A phenylalanine on a helix of the target, a DUF985 domain-containing protein from Gammaproteobacteria, is the landmark of this site. The second helix of a 71-residue minibinder lies across it, also reaching a tryptophan and a proline-bearing stretch of the target. Every structure and binding effect described here is a computational prediction, not a measurement.

Target sequence: MSLIEVKRLIEKLSLAPHPEGGYFSESYRSQETIQQQPDRFHGEHVYKTAIYYLLERNNISAFHRLKQDELWHYYVGSSVILHILDPTQGYKQRLLGCALTDERASYQVLVPQNVWFAAELKDKTQFSLVGCTTSPGFDFSDWELAKPDTLIDCFPQQAELIQRLVATAVA

Starting binder: GMTYKEAKEILEEKLGKGPDGEIYYQYLYYVNEEFRKKFPNLKTPKKIVEYFEKNPEKIEEALEFVFELFK

The predicted pose of the binder on its target:
């Protein structure tokens, strides 16, 4: 049942494997570029981007950080656990999901700029479809994949969590 | 040898239809130091397409990096 739904979503939304994990497609990119942007941004940026993002089973979004705030929007499926490692506030979890069926879930979760975060399904037998939006729009110059050893140095109490949620492309 | 168009067809066959395959090379450029040394200046989709159209003999090696992402 959930496998058929995932295949239908991949086809309907033209999703492709995301290099960090899961499946994605960009649904919106502003045509206008920002004339004066905060100094932390390098290079030209548009006002906004949005993606569809799908996780199934053991798919993860591996630990990374963005120069933007990123807003996560729940659409359907299992709740998603967002693991946030904030240099000033420490580790916390946020739960993205249907607030009518999961009392701790929110339909939207903000991941603040410059915090490390990762994502995984609460129920790894299922899937989840979400949206992710950034303003300014996403550019790879804004994105940093976590190096496990460096991140563990900053958050030693979460070493096991970090080791579990790293990108598979890291050799 | 393989053309860039043929490489895109291989990616679509293995990974499914979706965003253009440039995203995988762009990702590798930003995260993989070995890839960055072998494939310099692949910061944007336009530069990626131009590079591989000019250097088609490099495509198979780049695909090997991409397939390693999904093993």
């Amino acid at each position: 049942m959930s496998l058929i739904e995932v295949k239908r979503l991949i086809e309907k939304l033209s999703l492709a494997p995301h290099p960090e994990g899961g499946y994605f497609s960009e649904s919106y990119r502003s045509q206008e570029t920002i004339q004066q942007q905060p100094d932390r941004f390098h290079g030209e940026h548009v006002y906004k981007t949005a993606i569809y993002y799908l996780l199934e089973r053991n798919n993860i979004s591996a630990f990374h950080r963005l120069k933007q705030d990123e807003l996560w929007h729940y659409y359907v499926g299992s709740s998603v656990i967002l693991h946030i490692l904030d240099p000033t506030q420490g580790y916390k979890q946020r739960l993205l999901g249907c607030a009518l069926t999961d009392e701790r879930a929110s339909y939207q979760v903000l991941v603040p700029q410059n915090v490390w975060f990762a994502a995984e399904l609460k129920d790894k037998t299922q899937f989840s479809l979400v949206g992710c939006t950034t303003s300014p729009g996403f550019d790879f110059s804004d994105w940093e994949l976590a190096k496990p050893d460096t991140l563990i140095d900053c958050f030693p109490q979460q070493a096991e969590l970090i080791q579990r949620l790293v990108a598979t492309a890291v050799a | 040898g393989m053309t860039y168009k043929e490489a895109k067809e291989i990616l679509e066959e293995k990974l499914g239809k979706g965003p253009d395959g440039e995203i995988y090379y762009q990702y590798l450029y930003y995260v993989n130091e070995e890839f960055r040394k072998k494939f310099p200046n692949l910061k944007t989709p336009k530069k990626i397409v131009e590079y591989f159209e000019k250097n088609p003999e490099k495509i198979e090696e780049a695909l090997e990096f991409v397939f390693e992402l999904f093993k």

That landmark is target Phe140, initially met by binder Ile23, Gln26, Tyr27 and Tyr30. Binder Leu15, Tyr24 and Phe70 cover the stretch from target Pro17 to Pro19. All edits are to the binder, and each mutant is built on and compared with the incumbent, the best design so far.

## Mutant 1: positions 18 and 24

With p.Gly18Asp and p.Tyr24Val, predicted binding deteriorates sharply relative to the starting design. Binder Gly18, in a loop, grazes target Ser14 and Ala16, while binder Tyr24 hydrogen-bonds to the backbone of target Pro17 and rests on target Pro19. The mutant cannot be placed reliably. Valine cannot supply that bond, and aspartate may crowd the loop, so either edit could be responsible.

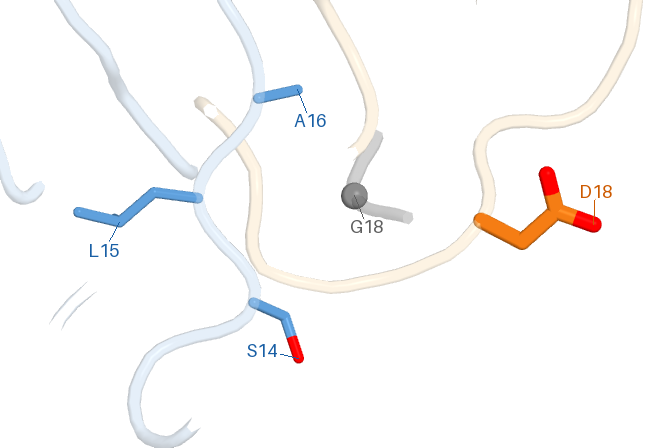
The p.Gly18Asp edit, overlaid on the incumbent's pose, with the old side chain in gray, the new in orange and target Ser14, Leu15 and Ala16 in blue. The close-ups each come from a single predicted structure, whose polar contacts are dashed; some don't hold up in repeat predictions, and the text doesn't count them.

## Mutant 2: positions 10 and 23

The mutant carrying p.Ile10Lys and p.Ile23Thr is predicted to be a stronger binder and becomes the incumbent. Binder position 10 has no lasting target contact in either form. At position 23, threonine keeps isoleucine's contact with target Phe140 but gives up target Phe24. These contacts do not explain the gain.

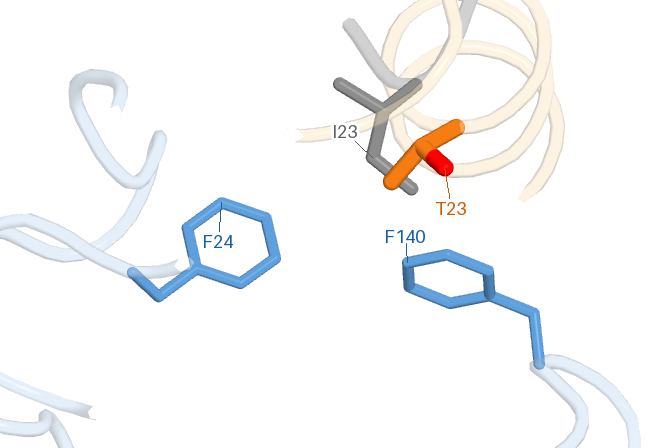
The p.Ile23Thr edit beside target Phe24 and Phe140.

## Mutant 3: positions 18 and 20

After p.Gly18Lys and p.Asp20Asn, the binder is expected to bind much more loosely, and the incumbent stays. Binder Gly18 now has a main-chain hydrogen bond to the backbone of target Ser14, whereas binder Asp20 has no regular partner. No trustworthy complex emerges for the mutant. Glycine may permit a loop shape that lysine resists, though the edits are not separated.

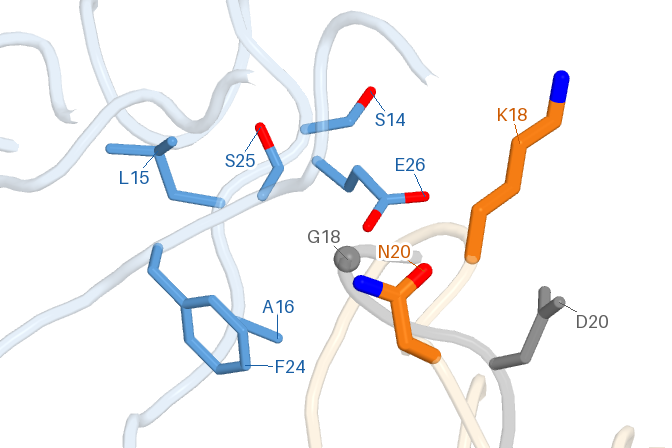
The p.Gly18Lys and p.Asp20Asn edits, overlaid on the incumbent's pose near target Ser14, Ala16, Phe24 and Glu26.

## Mutant 4: positions 27 and 30

With p.Tyr27Met and p.Tyr30Trp, predicted affinity decreases steeply, so neither is kept. Binder Tyr27 spans target Pro19, Glu20, Phe140 and Trp143, and binder Tyr30 lies against target Phe140 and Ser141. The mutant's placement is uncertain. Losing a flat ring at one position and enlarging the ring a helical turn away plausibly spoils the fit to this aromatic surface.

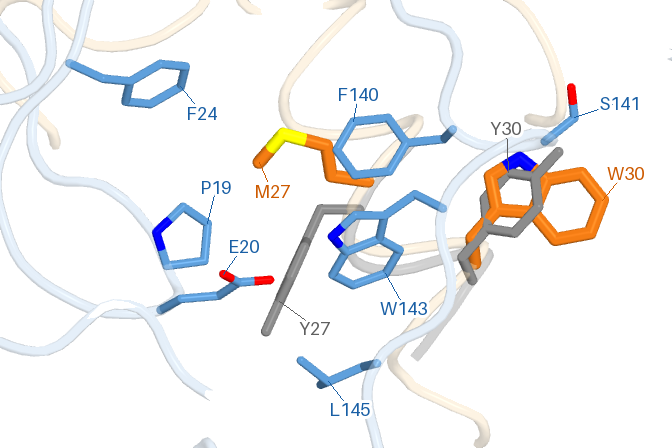
The p.Tyr27Met and p.Tyr30Trp edits, overlaid on the incumbent's pose near target Pro19, Glu20, Phe140, Ser141 and Trp143.

## Mutant 5: positions 19, 25 and 31

Together, p.Pro19Ala, p.Tyr25Phe and p.Val31Ala greatly help predicted binding, and all are carried forward. Binder Pro19 sits against target Ala16 and Phe24, whereas alanine only brushes Ala16. At binder position 31, alanine keeps target Trp143 and releases Leu145, and position 25 remains without a steady partner.

Binder Gln26 also gains a hydrogen bond to target Asp139. Smaller side chains may let the second helix settle into a better position, but no single edit can take the credit.

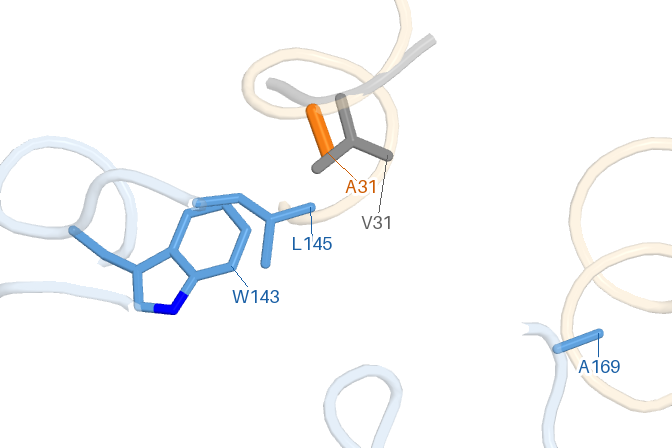
The p.Val31Ala edit beside target Trp143, Leu145 and Ala169.

## Mutant 6: positions 15, 19 and 27

For p.Leu15Ala, p.Ala19Ser and p.Tyr27Glu, computed binding deteriorates severely, and the incumbent stands. Binder Leu15 normally meets target Pro17, binder Ala19 skims target Ala16, and binder Tyr27 bridges target Pro19, Phe140 and Trp143. The mutant has no dependable bound arrangement. A carboxylate among those nonpolar rings is a likely liability, and shortening the leucine may add to it.

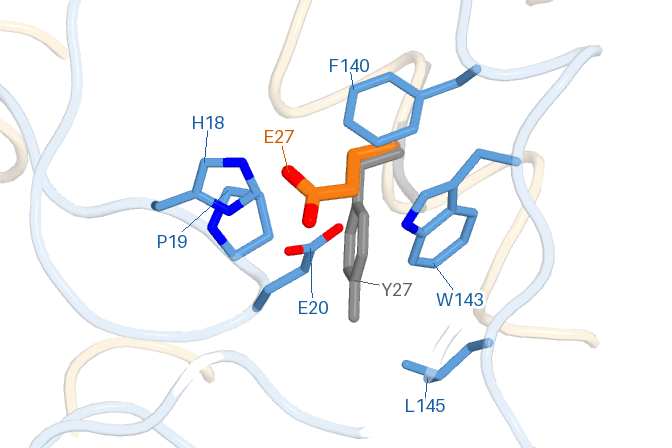
The p.Tyr27Glu edit, overlaid on the incumbent's pose near target Pro19, Glu20, Phe140 and Trp143.

## Mutant 7: positions 27 and 71

The mutant with p.Tyr27Ile and p.Lys71Thr is modelled as a weaker binder and is set aside. Isoleucine still reaches target Pro19, Phe140 and Trp143, and binder position 71 has no stable contact either way. Binder Thr23 picks up target Phe140 and binder Leu69 picks up target Pro19, but binder Gln26 loses its bond to target Asp139 and binder Tyr30 loses a contact with target Trp143. A branched side chain may therefore seat the helix differently from a ring, even with the same partners.

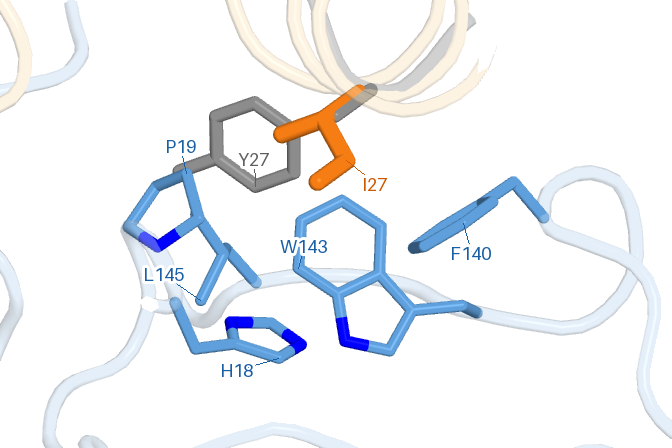
The p.Tyr27Ile edit among target His18, Pro19, Phe140, Trp143 and Leu145.

## Mutant 8: positions 10 and 15

After p.Lys10Ile and p.Leu15Phe, the binder is expected to bind about as before, and the incumbent is retained. Phenylalanine covers target Pro17 as leucine does, while position 10 stays off the interface. Binder Thr23 gains target Phe140, and binder Gln26 loses its bond to target Asp139. Reverting position 10 at no evident cost hints that threonine drove the gain in mutant 2, although the phenylalanine could mask a loss.

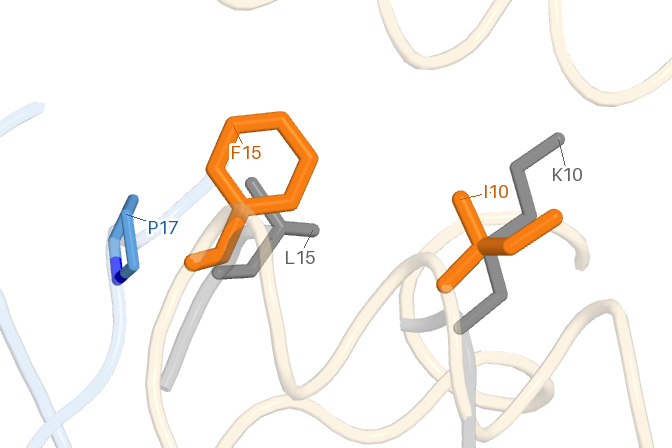
The p.Leu15Phe and p.Lys10Ile edits, shown with target Pro17.

## Mutant 9: positions 18 and 70

Given p.Gly18Tyr and p.Phe70Leu, computed affinity falls a long way, and both are dropped. Binder Gly18 lies just within reach of target Ser14 and Ala16, and binder Phe70, on the last helix, covers target Pro17, His18 and Pro19. The mutant's binding mode is unresolved. Added bulk in the loop and reduced coverage of the prolines could both contribute.

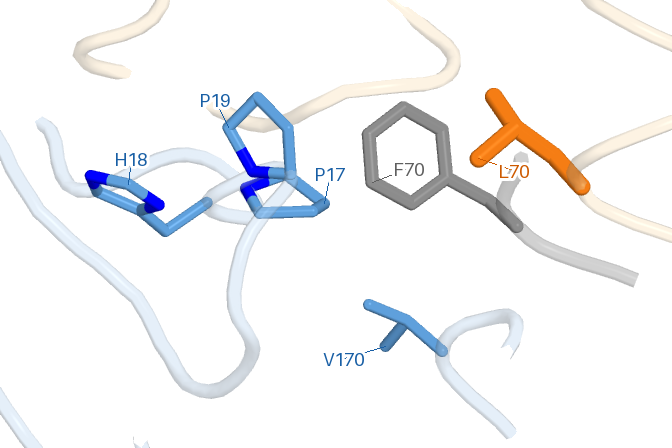
The p.Phe70Leu edit, overlaid on the incumbent's pose near target Pro17, His18, Pro19 and Val170.

## Mutant 10: positions 24, 70 and 71

Combining p.Tyr24Phe, p.Phe70Tyr and p.Lys71His badly hurts predicted binding, leaving the incumbent in place. The mutant cannot be positioned with confidence. Binder position 24 loses the hydroxyl that presumably bonds to the backbone of target Pro17, while position 70 acquires one where the incumbent meets target Pro17 to Pro19. Either is a likelier cause than replacing binder Lys71, which has no steady contact.

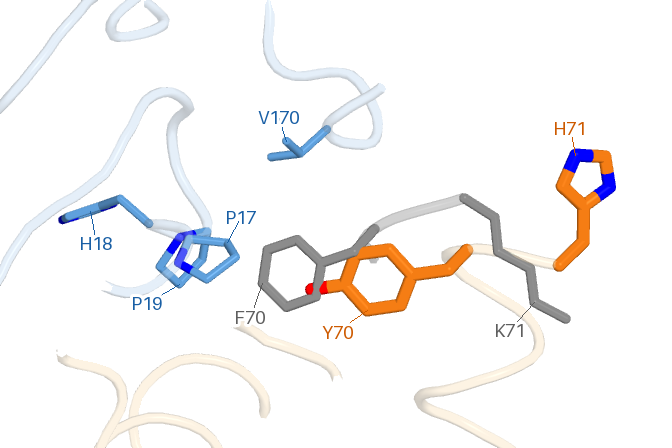
The p.Phe70Tyr and p.Lys71His edits, overlaid on the incumbent's pose near target Pro17, His18, Pro19 and Val170.

## Mutant 11: positions 19 and 24

With p.Ala19Ser and p.Tyr24Asp, expected binding deteriorates greatly, and neither edit survives. No reliable complex is obtained. Binder Ala19 only grazes target Ala16, so suspicion falls mainly on position 24. Aspartate has no ring to lay on target Pro19 and, when charged, cannot donate a hydrogen bond to the carbonyl of target Pro17.

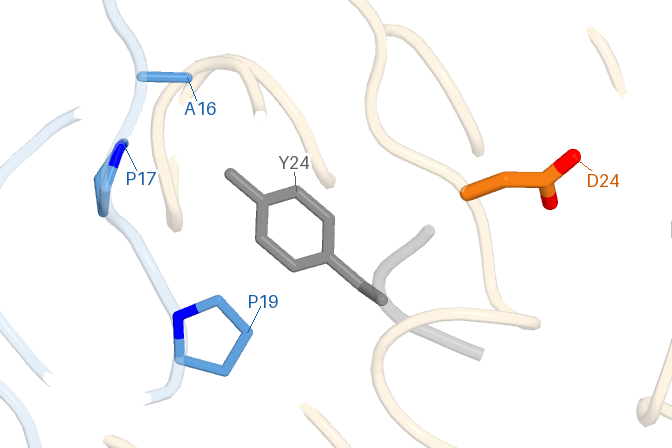
The p.Tyr24Asp edit, overlaid on the incumbent's pose near target Ala16, Pro17 and Pro19.

## Mutant 12: positions 24 and 46

The mutant bearing p.Tyr24Phe and p.Lys46Glu is predicted to be a far weaker binder and is discarded. Its placement is again doubtful. Binder Lys46, on the fourth helix, makes no consistent target contact, and phenylalanine preserves the ring at position 24. This points to the tyrosine's hydrogen bond with target Pro17, though an effect of the charge reversal cannot be excluded.

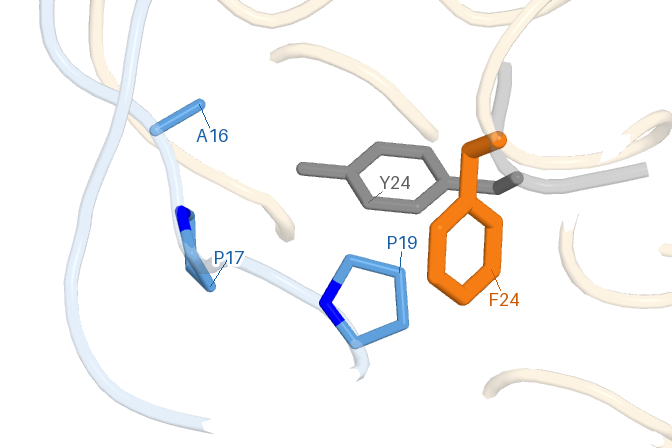
The p.Tyr24Phe edit, overlaid on the incumbent's pose near target Ala16, Pro17 and Pro19.

## Mutant 13: positions 26, 69 and 70

After p.Gln26Asn, p.Leu69Thr and p.Phe70Leu, the binder is predicted to bind more loosely, so the incumbent holds. The shorter asparagine retains target Phe140 but loses the bond to target Asp139. Threonine gives up a faint contact with target Ala169, and leucine at position 70 merely skims target Pro17 to Pro19. Lost reach seems the common problem. Because a complex is still modelled with p.Phe70Leu, the larger loss in mutant 9 probably involves its glycine edit.

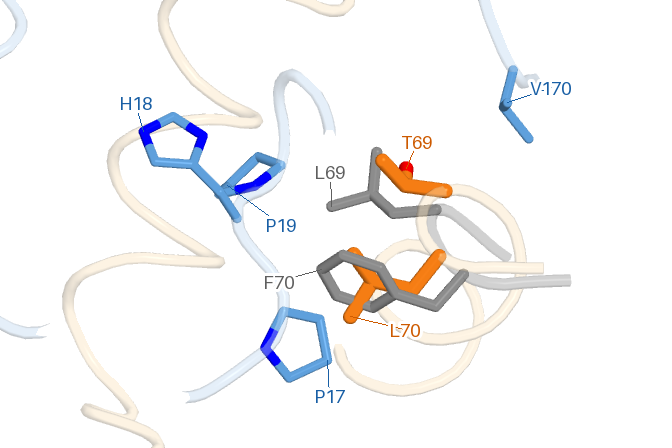
The p.Phe70Leu and p.Leu69Thr edits beside target Pro17, His18, Pro19 and Val170.

## Mutant 14: positions 21 and 42

With p.Gly21Ala and p.Leu42Ala, affinity is expected to increase, and this mutant becomes the incumbent. Neither position engages the target steadily before or after, although binder Thr23 regains target Phe140. Alanine favors helices more than glycine does and may steady the second helix at position 21, but the loop edit at position 42 could also matter.

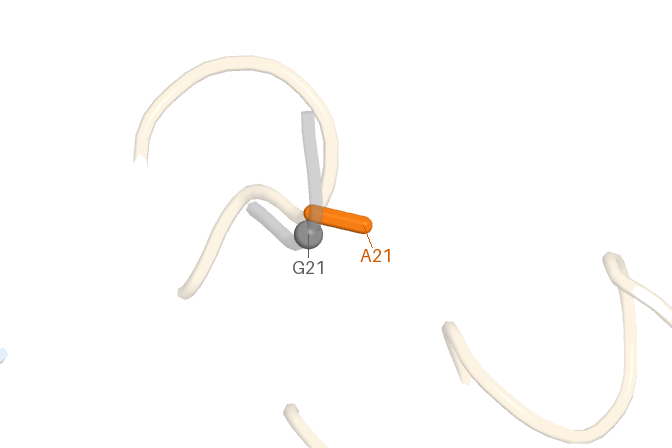
The p.Gly21Ala edit, with no target residue close enough to be drawn.

## Mutant 15: positions 23 and 30

The pairing of p.Thr23Leu and p.Tyr30Leu severely hurts computed binding and is not adopted. Binder Leu23 adds target Pro19 and Phe24 to the existing Phe140 contact, while binder Leu30 keeps target Phe140 and Trp143 but loses Ser141. Binder Gln26 also loses its bond to target Asp139, and binder Ala31 leaves target Trp143. More bulk at one end and less at the other may tilt the helix unfavorably.

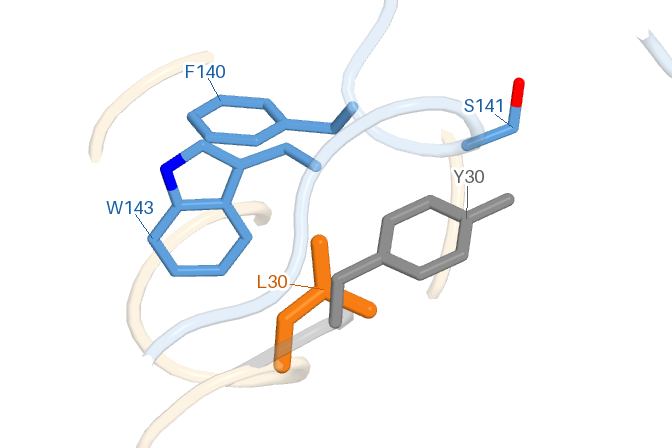
The p.Tyr30Leu edit beside target Phe140, Ser141 and Trp143.

## The resulting design

Mutant 14 is the best overall, with predicted binding far better than the start. It carries p.Ile10Lys, p.Pro19Ala, p.Gly21Ala, p.Ile23Thr, p.Tyr25Phe, p.Val31Ala and p.Leu42Ala, and its interface is modelled with confidence.

Final binder: GMTYKEAKEKLEEKLGKGADAETYFQYLYYANEEFRKKFPNAKTPKKIVEYFEKNPEKIEEALEFVFELFK

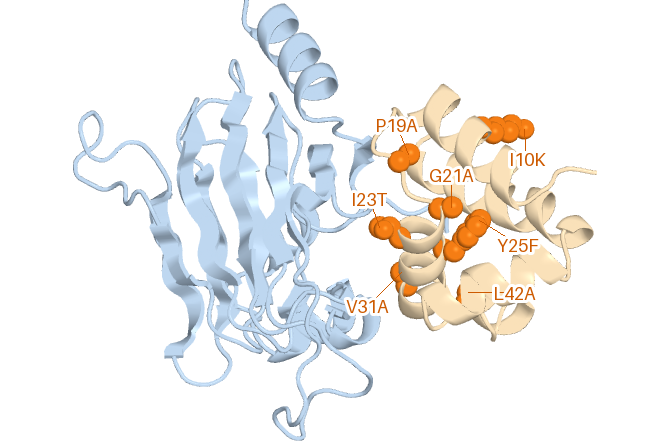
The whole final complex, with the target in pale blue, the binder in pale orange and side chains that differ from the start as orange spheres.

## What the target wants

Every mutant combines edits, so preferences at single positions are inferences. Along target Pro17 to Pro19, the predictions favor binder Tyr24, offering both a ring and a hydrogen-bond donor, and Phe70, offering a broad nonpolar face. Binder position 15 appears to accept leucine or phenylalanine. Glycine is favored at binder position 18, where the backbone bonds to target Ser14.

Around target Phe140 and Trp143, the predictions favor tyrosines at binder positions 27 and 30, with glutamine at 26 long enough to reach target Asp139. The gains come with small residues nearby, namely binder Ala19, Ala21, Thr23 and Ala31. The predictions argue against large or charged residues at binder position 18, removing the hydroxyl at 24, replacing the rings at 27, 30 or 70, and enlarging position 23 merely to add contacts.